The binder covered a surface of an AlpA family phage regulatory protein made up of a helix near the C-terminus, a neighbouring loop and strand, and part of the N-terminal segment. It was a nanobody of 124 residues, numbered here sequentially along the chain rather than by an antibody scheme. All structures and binding effects were predicted, not measured, and may be mistaken.

Target sequence: MSASQSIGPLLRRPEVERETGLSRSSIYARMELGTFPRPRRIGLRAVAWPAAEVEAWKAQQPIA

Starting nanobody: QVQLQESGGGLVQAGGSLRLSCAASGRTSSINAVGWFRQAPGKEREFVATVVLKISLTVYADFVKGRFTLSRDNAKNMVYLQMNSLKPEDTAVYYCGAMIRALSLDEPGDYDYWGQGTQVTVSS

Co-folded model of the target and the binder:
């Protein structure tokens, strides 16, 4: 896997938690269910999410 | 269900330009993103560019380097890919895809609907 970011700036998990309001466990559960985007590998043991994908997910959430 | 139809492909000399169109029909209000991918013979489908429709956010693959520009006409449910400074390496079948759920924008497996593709051939 290339180390380059093909689709813009990346967010680490704490940033994703802040941006979405989701807990760590909720993010990973949603990934398993196919209802949250999977991250990019940015190192041997490091992952991050493209900000664009997090914004798209936020935009798709219904108004309560 | 969503139907997509690409157009605008053709033969062009290196350095030239083409504009691809992706026409969407059906339940278009359900679409999260429309993306362009390309596939050369014997290779996997490669991400080119996508737009997240609700927020008009456009992302591009690194190899694009400003040569391609996405735009759209919401009234006509059209997404356009303006391709400038074309190189022989850009030769491929170009597909537009539509993503319903907000997943990975550069992963073809996360797109739910696809057009039939349009051939782009760039001669040296």
């Amino acid at each position: 896997m290339s180390a380059s970011q093909s689709i813009g700036p990346l967010l680490r998990r704490p940033e994703v938690e802040r941006e979405t309001g989701l807990s760590r466990s909720s993010i990973y559960a949603r990934m398993e269910l196919g209802t949250f985007p999977r991250p990019r590998r940015i190192g041997l043991r490091a992952v991050a999410w493209p900000a664009a994908e997090v914004e798209a997910w936020k935009a798709q959430q219904p108004i309560a | 269900q969503v139907q997509l139809q690409e157009s605008g492909g053709g033969l062009v000399q290196a350095g030239g330009s083409l504009r691809l169109s992706c026409a969407a029909s059906g339940r278009t209000s359900s679409i999260n993103a429309v993306g362009w991918f390309r596939q050369a013979p014997g290779k996997e489908r490669e991400f080119v560019a996508t737009v997240v429709l609700k927020i008009s956010l456009t992302v591009y693959a690194d190899f694009v380097k400003g040569r391609f520009t996405l735009s759209r006409d919401n009234a006509k449910n059209m997404v356009y890919l303006q391709m400038n400074s074309l190189k022989p390496e850009d030769t491929a079948v170009y597909y537009c895809g539509a993503m319903i759920r907000a997943l990975s924008l550069d992963e073809p497996g996360d797109y739910d609907y696809w057009g039939q593709g349009t051939q782009v051939t760039v001669s040296s």

At the start, the nanobody's CDR2 lay along the target helix from Ala52 to Ala59 and also reached Ile7. CDR3 met the same helix and extended to the target's Gly34–Phe36 loop and Arg40. Each round made substitutions in the parent, the best nanobody so far, and was compared with it.

Round 1 tested Val59→Trp in CDR2, where the valine packed against the target's Ile7. Predicted affinity fell sharply, and no reliable pose emerged. The large indole probably did not fit a space suited to valine.

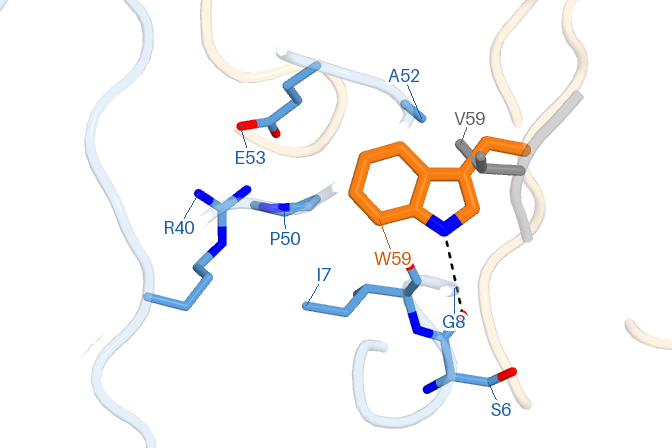
Val59→Trp near the target's Ile7 and Ala52, with the old side chain gray, the new one orange and target residues blue. Each close-up shows one of several predicted models, with close polar atoms joined by dashes; some don't hold up in repeat predictions, and the text doesn't count them.

Round 2 made Leu105→Met in CDR3. The leucine rested on the target's Ala52 and Glu53, with a backbone hydrogen bond to Glu53. Predicted affinity rose, and this variant became the parent. Methionine kept the same contacts, so they do not explain the gain, though its flexible, unbranched chain may have settled more easily against the helix.

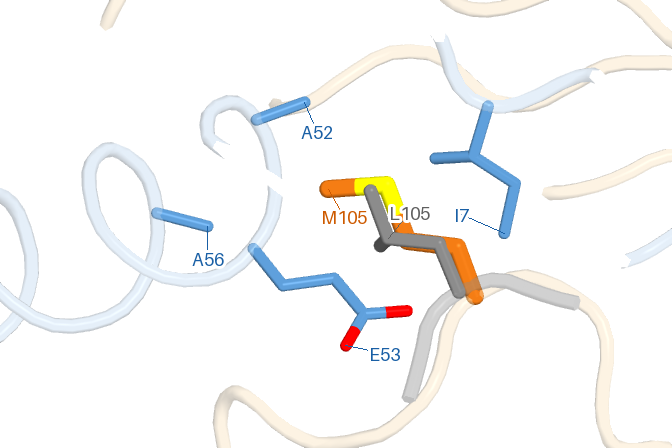
Leu105→Met beside the target's Ala52 and Glu53.

Round 3 combined Arg101→Gly and Asp106→Tyr in CDR3. The arginine hydrogen-bonded to the backbone of the target's Gly34, while the aspartate touched Ile7 and formed a salt bridge with Arg40, close to the like-charged Glu53. The pair was far inferior by the score and could not be placed with confidence. Neither side-chain bond could have survived, but their separate costs were unknown.

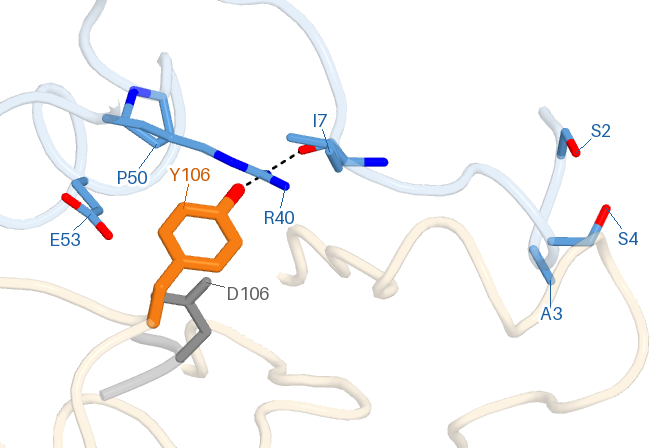
Asp106→Tyr near the target's Ile7, Arg40 and Glu53.

In round 4, Leu57→Ile in CDR2 accompanied Ile100→Arg in CDR3. The leucine lay against the target's Ala52, and the isoleucine's backbone hydrogen-bonded to Gln60. Predicted affinity dropped steeply, leaving the pose uncertain. Altered branching at 57 or a new charge at 100 could have been responsible.

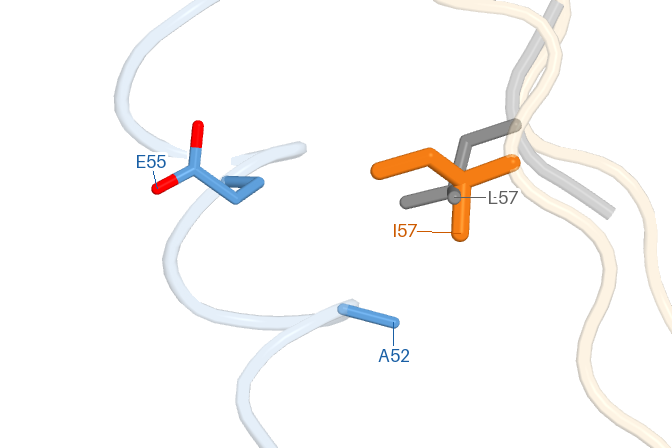
Leu57→Ile beside the target's Ala52 and Glu55.

Round 5 introduced Leu103→Gln in CDR3, at a residue that sat against the target's Thr35 and Phe36. The variant was much inferior by the score, with no dependable binding mode. A polar amide was probably a poor replacement for leucine's close nonpolar fit.

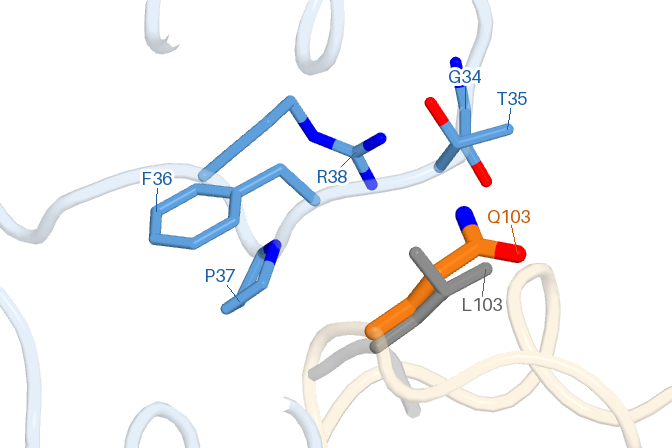
Leu103→Gln at the target's Thr35 and Phe36.

Round 6 tried Lys54→Gly in CDR2. The lysine leaned on the target's Ala59 and hydrogen-bonded to its backbone. A large fall in predicted affinity followed, and the complex was not confidently modelled. Glycine had no side chain to supply that bond and may also have loosened the loop.

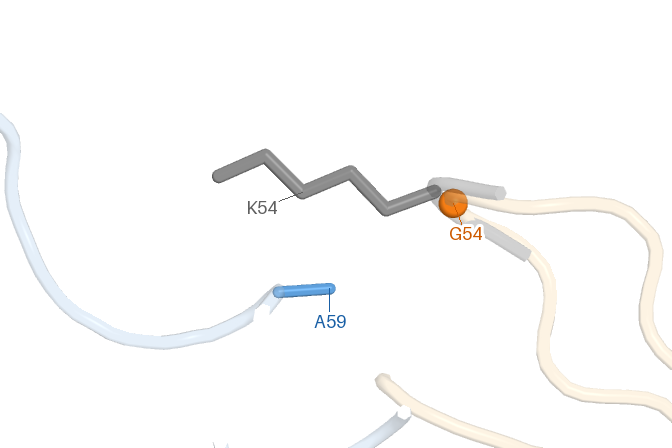
Lys54→Gly next to the target's Ala59.

Round 7 paired Ser104→Tyr with Asp106→Pro in CDR3. The serine only grazed the target's Pro37, Arg38, Arg40 and Glu53, whereas the aspartate met Ile7 and bridged to Arg40. By the score the result was far inferior, and its placement was unresolved. Proline removed the charge and restricted the backbone, but the tyrosine's bulk may have mattered too.

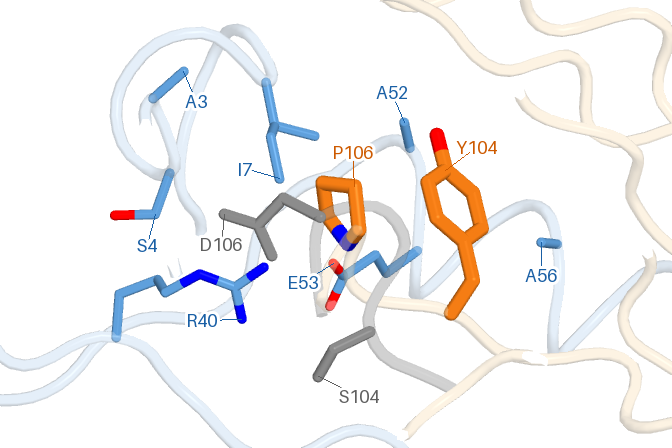
Ser104→Tyr and Asp106→Pro laid onto the parent's pose, near the target's Ile7, Arg40 and Glu53.

Round 8 returned to the leucine on the target's Thr35 and Phe36 with Leu103→Phe. Predicted affinity fell a long way, without a trustworthy pose. Since both a polar and an aromatic replacement had fared badly, the site appeared to need leucine's shape as well as its hydrophobicity.

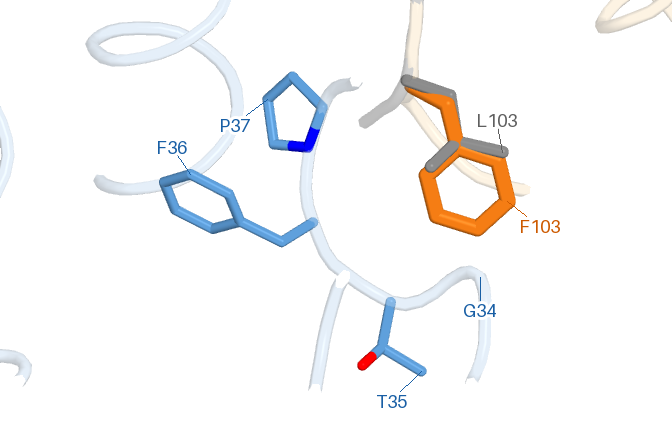
Leu103→Phe against the target's loop from Gly34 to Pro37.

Round 9 made Ala102→Leu in CDR3. The alanine nestled against the target's Ala56 and Trp57, and its backbone hydrogen-bonded to Gln60. This proved greatly inferior by the score and gave no convincing complex. With the backbone so near the helix, there was probably little room beyond a methyl group.

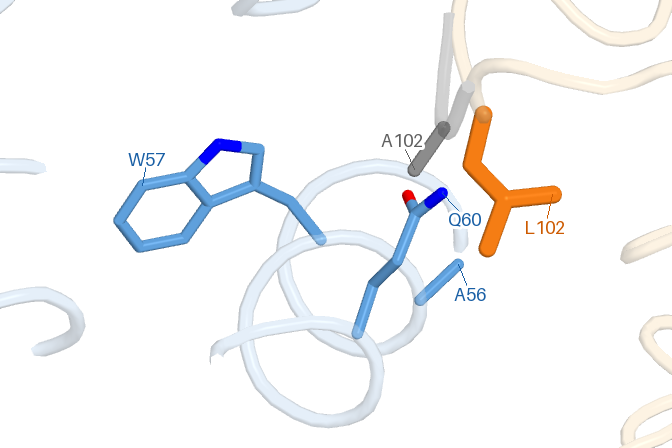
Ala102→Leu facing the target's Ala56, Trp57 and Gln60.

Round 10 joined Lys54→Tyr to Asp106→Asn, replacing the side chains bonded to the target's Ala59 backbone and Arg40, respectively. Predicted affinity declined heavily, and the binding mode was unclear. Asparagine kept aspartate's size without its charge, but the loss of the lysine could have been enough by itself.

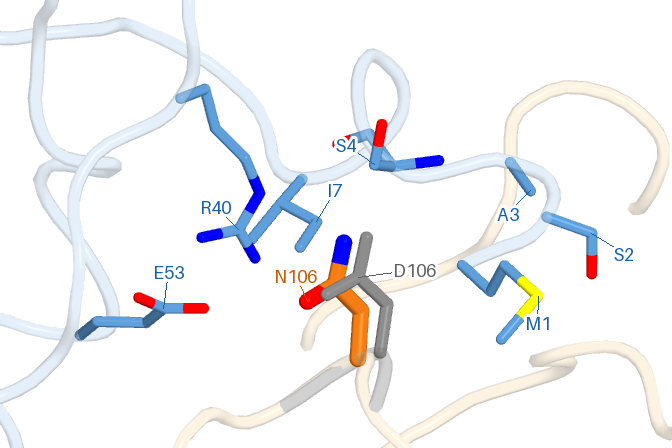
Asp106→Asn laid onto the parent's pose, near the target's Ile7, Arg40 and Glu53.

Round 11 tested Asp106→Glu alone, at the residue that touched the target's Ile7 and paired with Arg40 near Glu53. Predicted affinity fell. Glutamate retained the packing and the salt bridge and no longer sat close to Glu53, so the contacts did not account for the loss. The longer chain may have been more costly to hold in place.

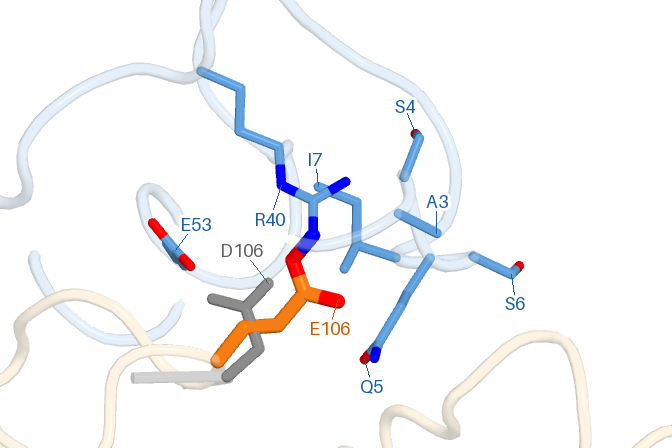
Asp106→Glu among the target's Ile7, Arg40 and Glu53.

Round 12 brought together Asn32→Leu in CDR1 and Met99→Gln in CDR3. The asparagine brushed the target's Ala56 and Gln60, and the methionine had no lasting contact with the target. The variant was superior by the score, and both substitutions passed into the parent. Leu32 now packed on the target's Gln60, while Gln99 still made no steady contact. The added packing was a plausible cause, although an indirect effect of Gln99 could not be excluded.

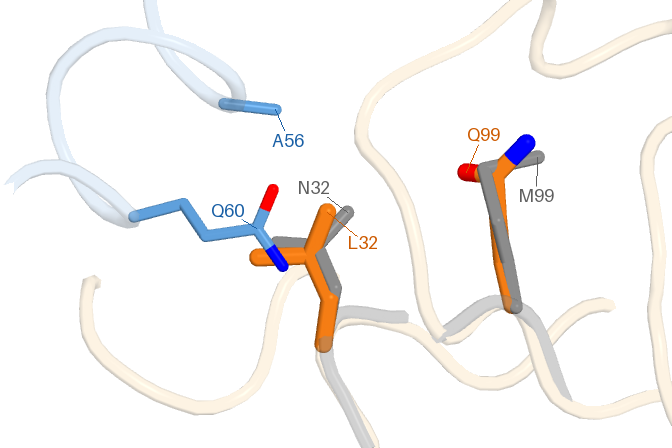
Asn32→Leu and Met99→Gln, with the target's Ala56 and Gln60.

Round 13 tried Val59→Leu at the contact with the target's Ile7. Predicted affinity dropped sharply, and no firm pose was found. Even one extra carbon with different branching was poorly tolerated, which, together with the tryptophan result, suggested a tight space.

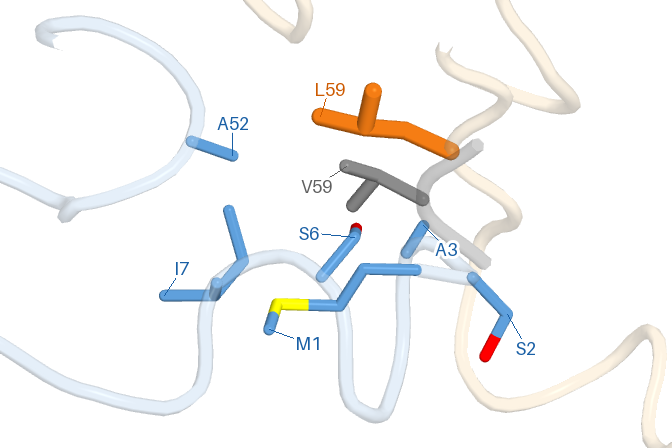
Val59→Leu near the target's Ser6, Ile7 and Ala52.

In round 14, Leu57→Trp replaced the side chain resting on the target's Ala52. The design was far inferior by the score and lacked a reliable placement. The rigid double ring may have been unable to reproduce leucine's fit against the helix.

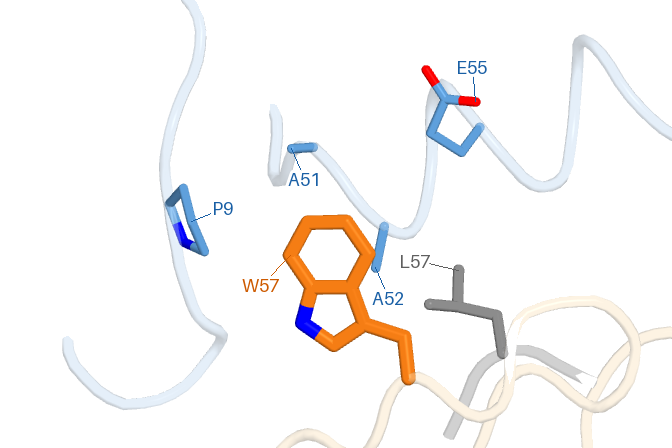
Leu57→Trp near the target's Ala51, Ala52 and Glu55.

Round 15 swapped isomers with Ile55→Leu in CDR2 and Leu103→Ile in CDR3. In this parent, Ile55 lay on the target's Glu55 and Ala59, and Leu103 on Gly34 and Phe36. Predicted affinity fell steeply, with the pose left in doubt. Size and hydrophobicity were conserved, so branching probably mattered at one or both positions.

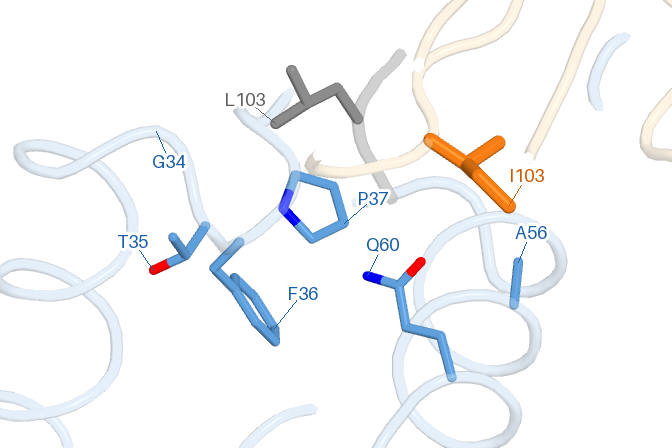
Leu103→Ile beside the target's Gly34, Thr35 and Phe36.

Round 16 made Ser104→Arg, where the serine had only fleeting contact with the target's Pro37, Arg38, Arg40 and Glu53. Predicted affinity rose, and the arginine was carried forward. It packed against the target's Arg38, Arg40 and Glu53, apparently reaching a surface that serine was too short to cover. Its positive charge may have suited Glu53, though no salt bridge was seen.

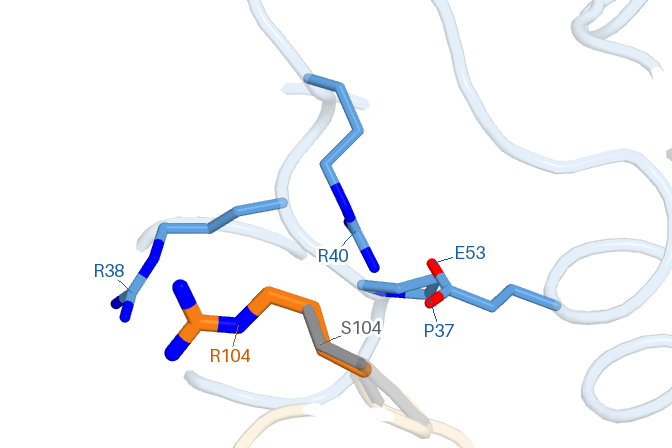
Ser104→Arg among the target's Pro37, Arg38, Arg40 and Glu53.

Round 17 combined Val59→Trp with Arg101→Gln. The valine still met the target's Ile7, but the arginine by now only skimmed Gly34 and Gln60. The variant was much inferior by the score, with no credible pose. Tryptophan alone had caused a similar loss in round 1, so little could be learned about the glutamine.

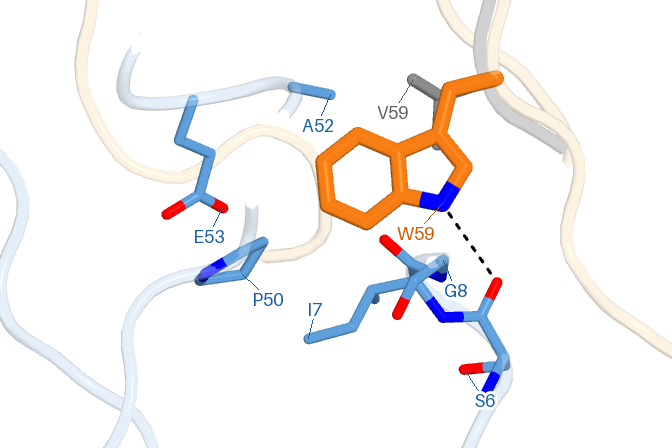
Val59→Trp near the target's Ile7, Pro50 and Ala52.

Round 18 repeated Lys54→Gly in the updated parent, whose lysine still hydrogen-bonded to the backbone of the target's Ala59. Predicted affinity fell, though less severely than in round 6. This time a pose was retained, in which Gly54 made no stable contact. The lost bond was the likely cost, perhaps cushioned by the substitutions gained since.

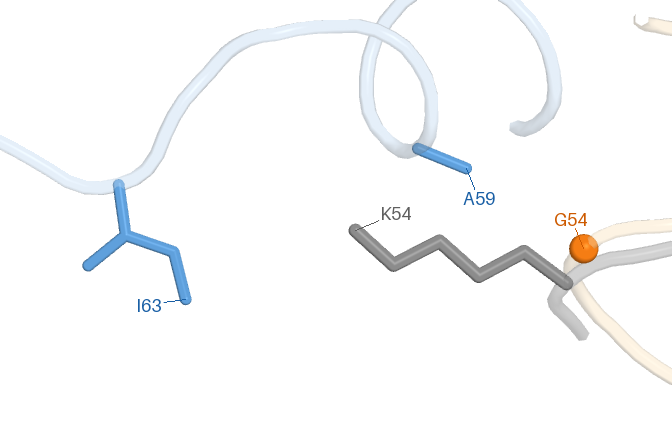
Lys54→Gly near the target's Ala59 and Ile63.

Round 19 tested Arg104→His, replacing the side chain spread across the target's Arg38, Arg40 and Glu53. It was far inferior by the score and could not be confidently positioned. Shorter, stiffer and mostly neutral, histidine probably could not follow arginine across that surface.

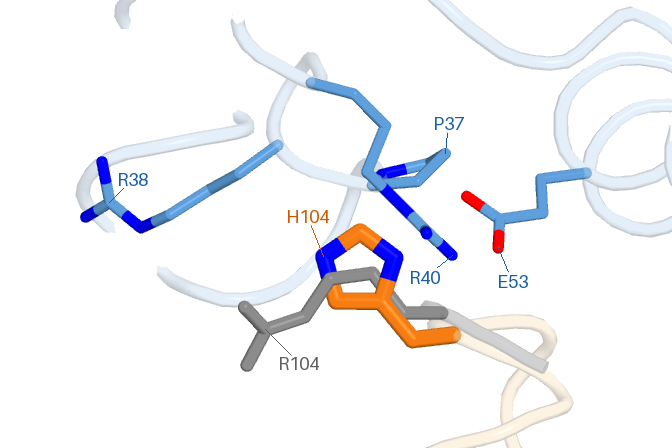
Arg104→His near the target's Arg38, Arg40 and Glu53.

The best design overall came from round 16 and carried Asn32→Leu, Met99→Gln, Ser104→Arg and Leu105→Met. It was far superior to the start by the score, and its interface was predicted with confidence. In that model, framework residues Phe47 and Asp62 also touched the target's Ile7 and Ser6, respectively, and the nanobody's Asp106 hydrogen-bonded to the backbone of the target's Ser4.

Final nanobody: QVQLQESGGGLVQAGGSLRLSCAASGRTSSILAVGWFRQAPGKEREFVATVVLKISLTVYADFVKGRFTLSRDNAKNMVYLQMNSLKPEDTAVYYCGAQIRALRMDEPGDYDYWGQGTQVTVSS

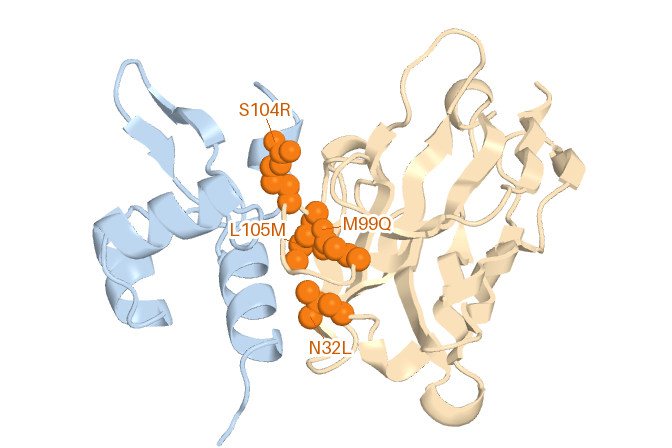
The whole final complex, with the target pale blue, the nanobody pale orange and the side chains that differ from the start as orange spheres.

Taken together, the predictions favored a closely fitted, mostly aliphatic core in the binder: a small Ala102 against the target's Ala56 and Trp57, a compact Val59 on Ile7, Leu103 on Phe36, and Leu57 and a flexible Met105 on Ala52. Backbone hydrogen bonds from binder positions 100, 102 and 105 tied CDR3 to the target's Gln60 and Glu53. Around this core, they favored Lys54 bonding to the target's Ala59 backbone, a short acidic Asp106 opposite Arg40, and a long Arg104 across Arg38, Arg40 and Glu53. Leu32 on the target's Gln60 was supported only in combination with Gln99. The changes to avoid were added bulk at binder positions 57, 59 and 102, a polar or aromatic replacement at 103, removal of the lysine side chain at 54, a longer acid at 106 and histidine at 104.